Side-chain swaps in a minibinder against gamma-interferon-inducible lysosomal thiol reductase

The target is gamma-interferon-inducible lysosomal thiol reductase from Carassius auratus.

Target sequence: MFVNSCKYPPSQWCDSRDIAAQCGVLEQCMKFNASPVTVSLYYESLCPGCREFLVSQLVPTFIMLSDIMNIELVPYGNAQEKDDQGNYTFICQHGEDECRGNMIETCLLKALGPKAIPVIFCMESGADVLKAAQPCLGVYFPDTTWDSVMKCVTGDEGNKLMHQNALKTNALKPPHEYVPWITINGEHTDDLQDKATNSLFNLVCSLYKGEKPAACGQGLKKRTNSYCMN

Starting binder: GRKLTPEEERKVQEKYELKKEFKKWYKKFMKAIYEALDKEKAGDKKEAKRLRELAKLILFYLAILVYLDFKIPQV

In silico complex, binder last:
Amino acid sequence: MFVNSCKYPPSQWCDSRDIAAQCGVLEQCMKFNASPVTVSLYYESLCPGCREFLVSQLVPTFIMLSDIMNIELVPYGNAQEKDDQGNYTFICQHGEDECRGNMIETCLLKALGPKAIPVIFCMESGADVLKAAQPCLGVYFPDTTWDSVMKCVTGDEGNKLMHQNALKTNALKPPHEYVPWITINGEHTDDLQDKATNSLFNLVCSLYKGEKPAACGQGLKKRTNSYCMN
Amino acid sequence: GRKLTPEEERKVQEKYELKKEFKKWYKKFMKAIYEALDKEKAGDKKEAKRLRELAKLILFYLAILVYLDFKIPQV
Repeated sequence: MFVNSCKYPPSQWCDSRDIAAQCGVLEQCMKFNASPVTVSLYYESLCPGCREFLVSQLVPTFIMLSDIMNIELVPYGNAQEKDDQGNYTFICQHGEDECRGNMIETCLLKALGPKAIPVIFCMESGADVLKAAQPCLGVYFPDTTWDSVMKCVTGDEGNKLMHQNALKTNALKPPHEYVPWITINGEHTDDLQDKATNSLFNLVCSLYKGEKPAACGQGLKKRTNSYCMN
Repeated sequence: GRKLTPEEERKVQEKYELKKEFKKWYKKFMKAIYEALDKEKAGDKKEAKRLRELAKLILFYLAILVYLDFKIPQV
């Protein structure tokens, strides 16, 4: 294709929609050069605060903003791990049921990737997270057998996956002091935590550096009001 | 605490009503989930499928309620 009137260096091509269009890279900037906001939740399956954040903030926001955000779920929280020659045992803050819930959600994430999110939402919404797991899976993915998930949960695969969650959690900087512990693009600050728990939707929209989807609906009212230009 | 203006009070009430609606439909979501399971176990696959689709629609509505709360400025 012949050169258009692009006068910007490549490092600036995605700095604005106008620049991207002038340089003929608009779709590429929309698709590749504005990274989604990665929201990571370090949590444990039976913590009431973790459950509330998942159900009332994280999953609804992801449904509306999946084009501009990624979710990383790391079930482990305040658990402890004992290493017996590469076979790990876990002690969970809310008892063995929490360890089991953590393991089920970990195995669901491995088996289904982001498709696990509705199943985990369903579990965490229920009166009993563990008892909800099988019916929640059956509602969303009736062709995925519960037995296949439980093979992971009770086997070596789940053991190794939970160890990886422990490594991720223990590598947090700063070290987590409570759950739910939220990082945004790998960063945790008190300000980010407060904003995420107050309105994750607003935070994701504000942090996204690309063209915001209609769901972010930038204050067309606010932008109209700020057109009192001199 | 300062005294809120009438406009600020309206926004607080609107956010409260959205949270109330969210709680109402959250209960309906869970009801649809367990009813779908019961119908599947009973062999009523048509109703089980309808209830699963209803649950998916309710989940989307819950997300819309979060979005509407976003549209109301903080006080």

All structures and binding outcomes described here are computed predictions, and none has been measured in an experiment.

1. Each variant is made from the best design so far, called the parent, beginning with the starting binder. The swap F70Q replaces a phenylalanine on the binder's second helix that rests against target F201, N202, C205 and C216. Predicted affinity is lower, and the parent stays. The glutamine hydrogen bonds to target Q57 and the backbone of S56, while the binder shifts and its F29 loses contact with target F121. These polar bonds probably do not repay the loss of hydrophobic packing around target F201.

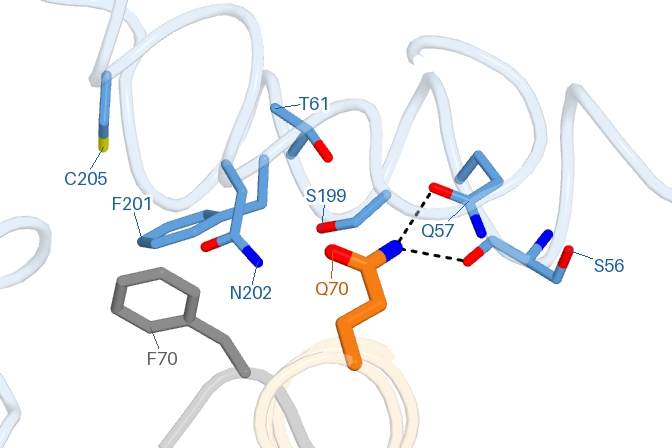
F70Q, with the old side chain in gray, the new one in orange and target residues, including S56, Q57, F201 and N202, in blue. Only one of the repeated predictions is pictured each time, with dashes for its possible hydrogen bonds; the discussion ignores those that don't recur across predictions.

2. K11W puts tryptophan in place of a first-helix lysine that has no consistent contact with the target. The variant has higher predicted affinity and becomes the parent. The tryptophan makes no lasting contact with the target either, so the contacts do not explain the gain.

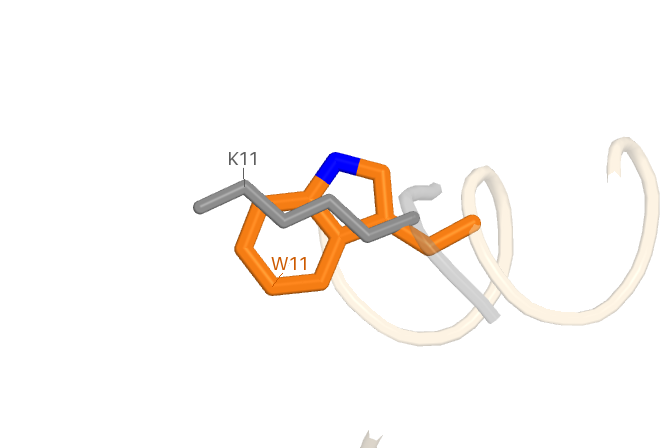
K11W, with no target residue near enough to be drawn.

3. F29Y adds a hydroxyl to a first-helix ring that lies against target F121 and C122. Predicted affinity is about the same, so F29 is retained. The tyrosine keeps both contacts, reaches target S125 and hydrogen bonds to target Y140. Elsewhere, binder Y26 and K71 lose hydrogen bonds to the target backbone, and the gains and losses may simply cancel.

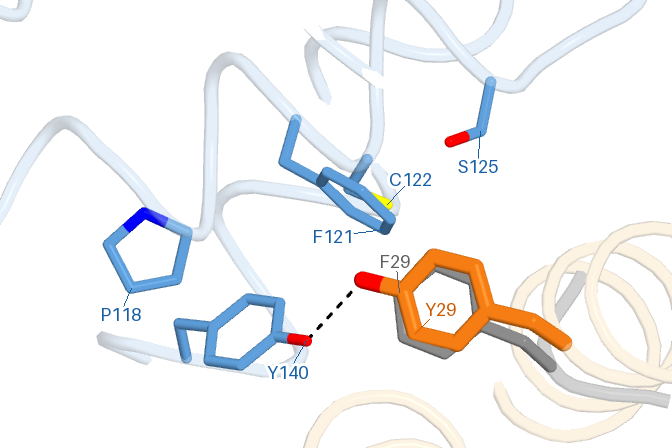
F29Y beside target F121, C122, S125 and Y140.

4. Y67M exchanges a second-helix tyrosine, which touches target M64, F201 and A215, for methionine. Predicted affinity is probably lower, and the swap is left behind. Methionine meets the same target residues, although binder K71 loses its hydrogen bond to the backbone of target G217. If the decline is real, a broad, rigid ring may fill this site better than a flexible chain.

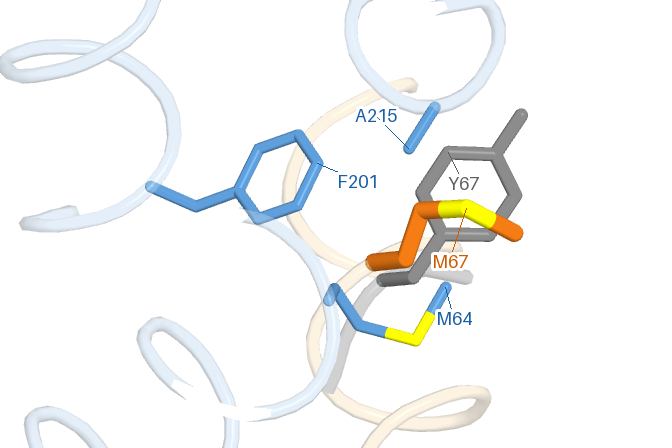
Y67M with target M64, F201 and A215.

5. F22L substitutes leucine for a first-helix phenylalanine that leans on target V55. Predicted affinity is much higher, and F22L joins K11W in the parent. The leucine has no stable target contact, but binder Y26, one helical turn away, changes partners. It leaves target S125, hydrogen bonds to the backbone of target V55 and settles against target F121. Binder I33 also reaches target C136. The smaller side chain seems to help indirectly, by giving its neighbors room to fit.

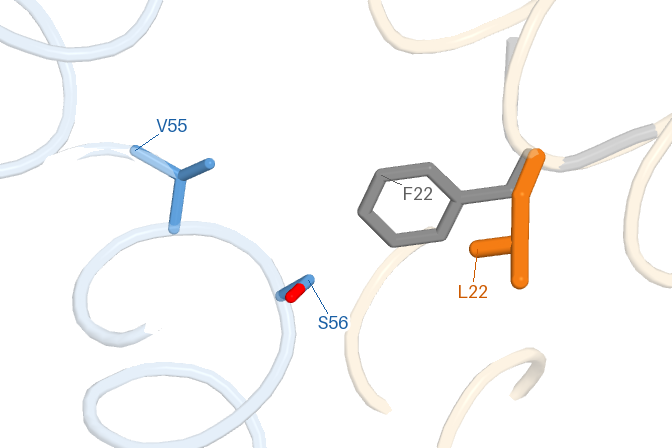
F22L near target V55 and S56.

6. R52Y + F70N alters two well-separated sites on the second helix. In the parent, R52 lies against target V139, and F70 now touches target Q57, S199 and F201. The pair gives far lower predicted affinity and is discarded. The binder can no longer be placed reliably on the target, so no new contacts can be assigned. A small polar residue at position 70 may share the drawback of glutamine, but its effect cannot be separated from that of R52Y.

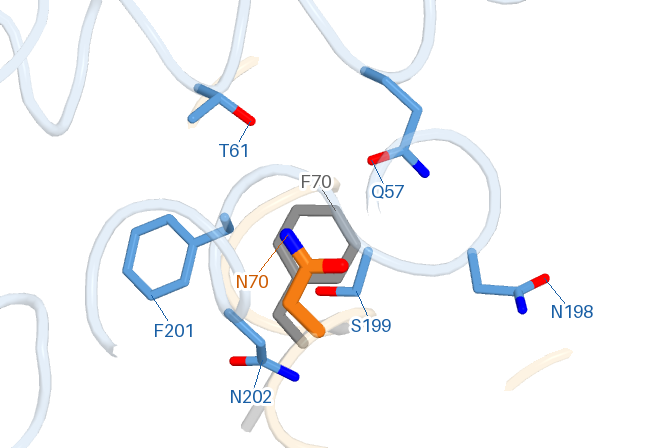
F70N, with target residues including Q57, S199, F201 and N202.

7. L68I + F70I introduces two isoleucines into the second helix. L68 has no regular target partner, whereas F70 meets target Q57, S199 and F201. Predicted affinity is slightly higher, and both swaps pass into the parent. I68 also lacks a regular partner, and I70 keeps only the contact with target F201. A compact hydrophobic group may be enough beside that ring, though the small gain could come from either swap.

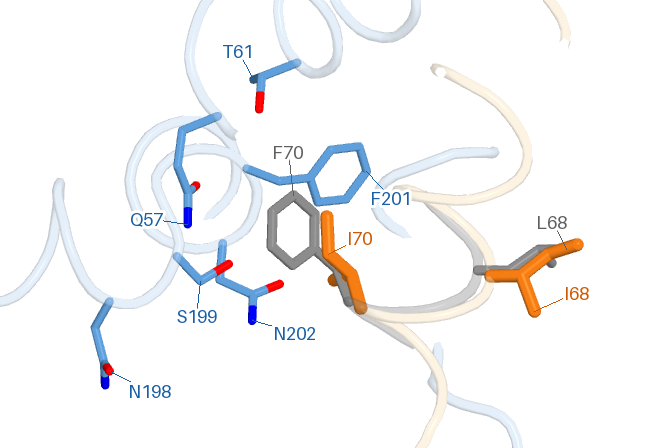
L68I + F70I, with target residues including Q57, S199, F201 and N202.

8. F29Y is made in the current parent, where F29 touches target F121, C122 and S125. There is little change in predicted affinity, and the parent stands. The tyrosine preserves those contacts and again hydrogen bonds to target Y140. Binder K56 gains contact with target V139, while binder L62 parts from target F121. A hydroxyl must give up bonds to water when it enters an interface, which may be why the new bond brings no net benefit.

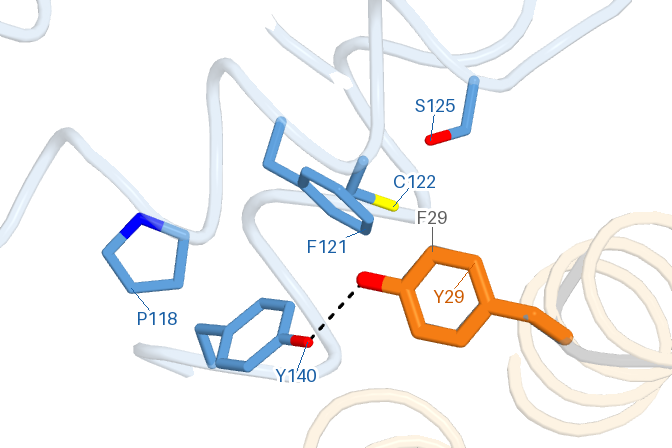
F29Y among target P118, F121, C122, S125 and Y140.

9. I70W places the largest aromatic side chain where isoleucine contacts target F201. Predicted affinity comes out lower, so I70 remains. The tryptophan spreads across target F201, N202, Q218 and G219 and hydrogen bonds to target S199 and N202. These added contacts do not account for the decline. One possibility is that fitting a bulky ring and covering polar groups costs more than the contacts return.

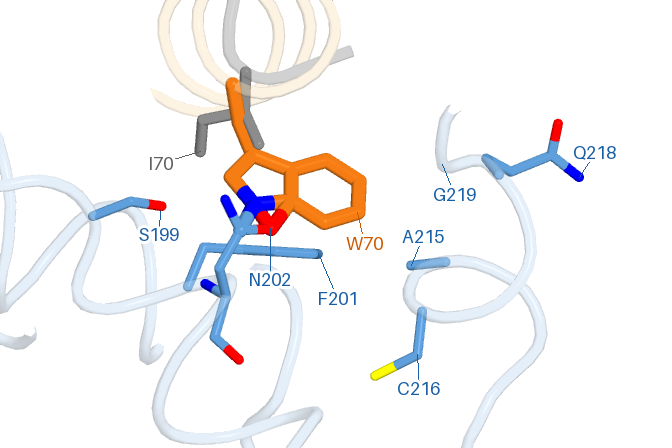
I70W with target S199, F201, N202, Q218 and G219.

10. Y26S replaces the first-helix tyrosine that sits against target V55 and F121 and hydrogen bonds to the V55 backbone. This variant is much lower in predicted affinity and is not kept. The modelled placement of the binder is too uncertain to reveal new contacts. Serine retains a hydroxyl but has neither the ring nor the reach of tyrosine, which suggests that the interface depends on one or both.

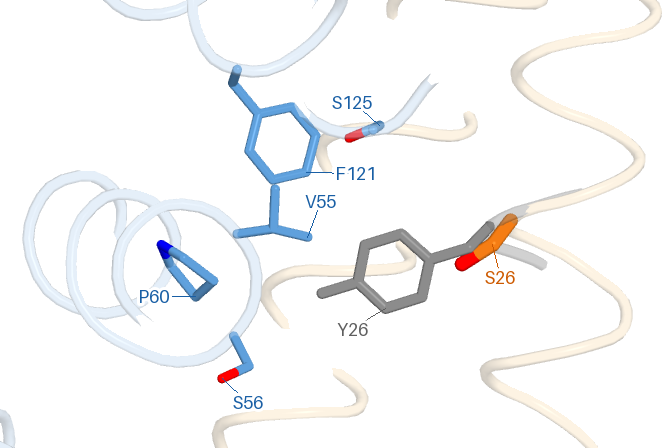
Y26S near target V55, S56, P60, F121 and S125.

11. Y26Q + Y67P changes a tyrosine on each helix. Y26 touches target V55 and F121 and bonds to the V55 backbone, while Y67 covers target M64, F201 and A215. Predicted affinity is far lower, and the parent keeps both tyrosines. Q26 touches only target V55, without the hydrogen bond, and P67 touches only target F201. Both sites lose aromatic packing, and proline, which lacks a backbone amide hydrogen, may also distort the second helix. The share due to each swap is unknown.

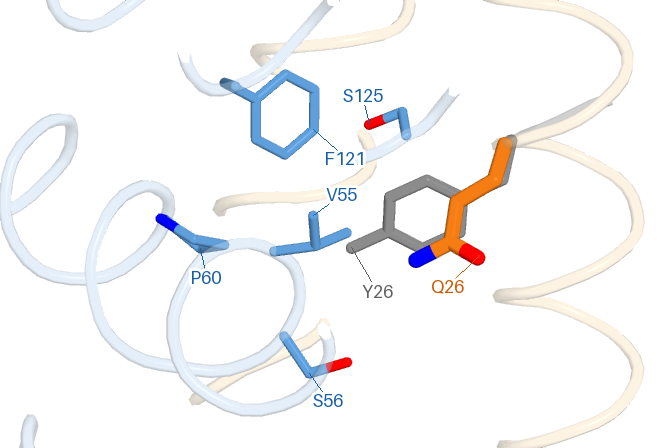
Y26Q beside target V55, S56, P60, F121 and S125.

12. L22F + L37H replaces two first-helix leucines: L22, which has no persistent target contact, and L37, which rests on target P135. The result is lower predicted affinity, and neither swap is carried forward. F22 touches target V55 and S56, and H37 meets target Q134 and P135. Binder Y26, however, loses its hydrogen bond and its packing against target V55 and F121. This fits the idea from variant 5 that phenylalanine at position 22 crowds Y26, although the more polar histidine may contribute too.

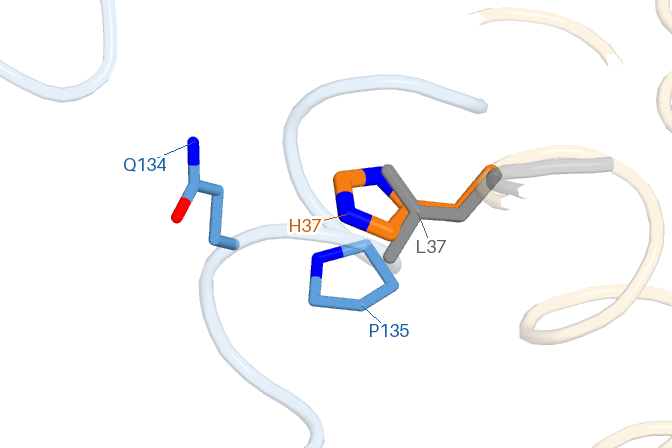
L37H with target Q134 and P135.

13. R52N + P73D changes the second-helix arginine that contacts target V139 and a proline in the binder's terminal loop that has no settled target partner. Predicted affinity is much lower, so the parent is unchanged. No dependable binding arrangement emerges. Asparagine may be too short to replace the hydrocarbon stretch of arginine against the valine. Variant 6 also removes R52 and fares similarly, but a second swap clouds the interpretation in both cases.

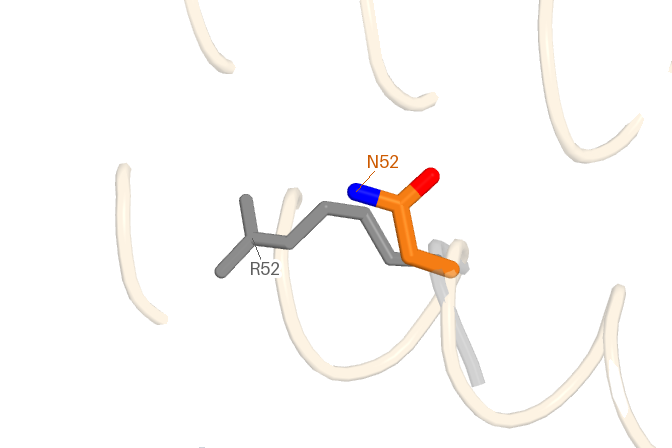
R52N, with the old binder laid onto the new pose and no target residue close enough to be drawn.

14. F29Y + L59F enlarges a side chain on each helix. F29 contacts target F121, C122 and S125, and L59 contacts target I63, F121 and Y140. Predicted affinity is essentially level, and the parent is retained. Both residues keep their partners, with Y29 adding a hydrogen bond to target Y140 and binder F59 extending to target V59 and P118. Binder R2, E7 and E8 form hydrogen bonds near the target's C terminus. Losses may offset these gains, since binder Y26 gives up its bond to target V55 and its contact with F121, and binder M30 leaves target C122.

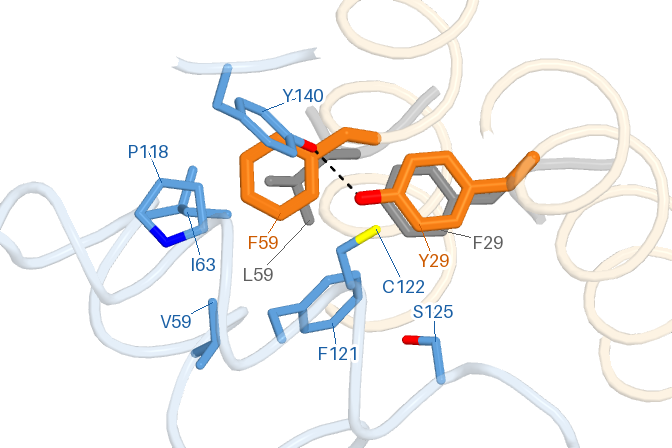
F29Y + L59F, with target residues including V59, I63, P118, F121 and Y140.

The best design is variant 7, which carries K11W + F22L + L68I + F70I. Its predicted affinity is far higher than that of the starting binder, and its interface is modelled with confidence.

Final binder: GRKLTPEEERWVQEKYELKKELKKWYKKFMKAIYEALDKEKAGDKKEAKRLRELAKLILFYLAILVYIDIKIPQV

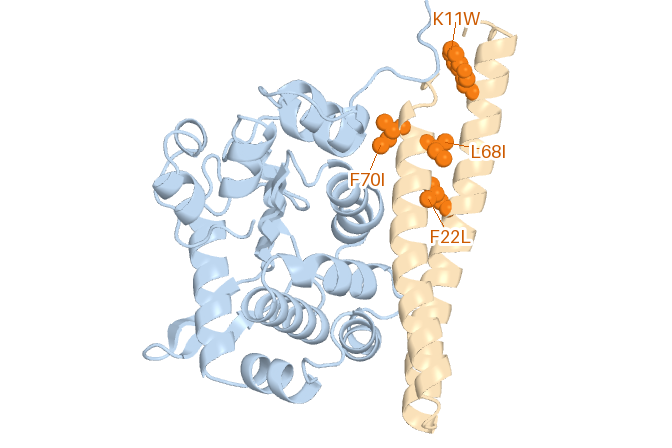
The whole final complex, with the target in pale blue, the binder in pale orange and the side chains that differ from the start as orange spheres.

For this target, the predictions favor a largely hydrophobic face built from two helices. On the first, the clearest preference is for tyrosine at position 26, spanning target V55 and F121 and bonding to the V55 backbone. Leucine is favored over phenylalanine at position 22, apparently because it leaves that tyrosine room. Position 29 accepts phenylalanine or tyrosine against target F121 and C122. Binder M30, I33, Y34 and L37 extend the face over target C122, A132, P135 and V139, though none is varied alone. Tryptophan at position 11 is favored for reasons the contacts do not show.

On the second helix, binder L59, F60, L62, A63 and V66 cover the nonpolar patch formed by target P60, I63 and F121, and phenylalanine is tolerated at position 59 alongside F29Y. Beside target F201, the predictions favor a medium-sized hydrophobic residue such as isoleucine at position 70, and probably an aromatic ring at position 67. Keeping binder R52 against target V139 and avoiding proline within the helix are prudent, although both rest on paired swaps. The single swaps argue against a short side chain at position 26 and a polar or oversized one at position 70. Extra contacts and hydrogen bonds do not in themselves bring higher predicted affinity.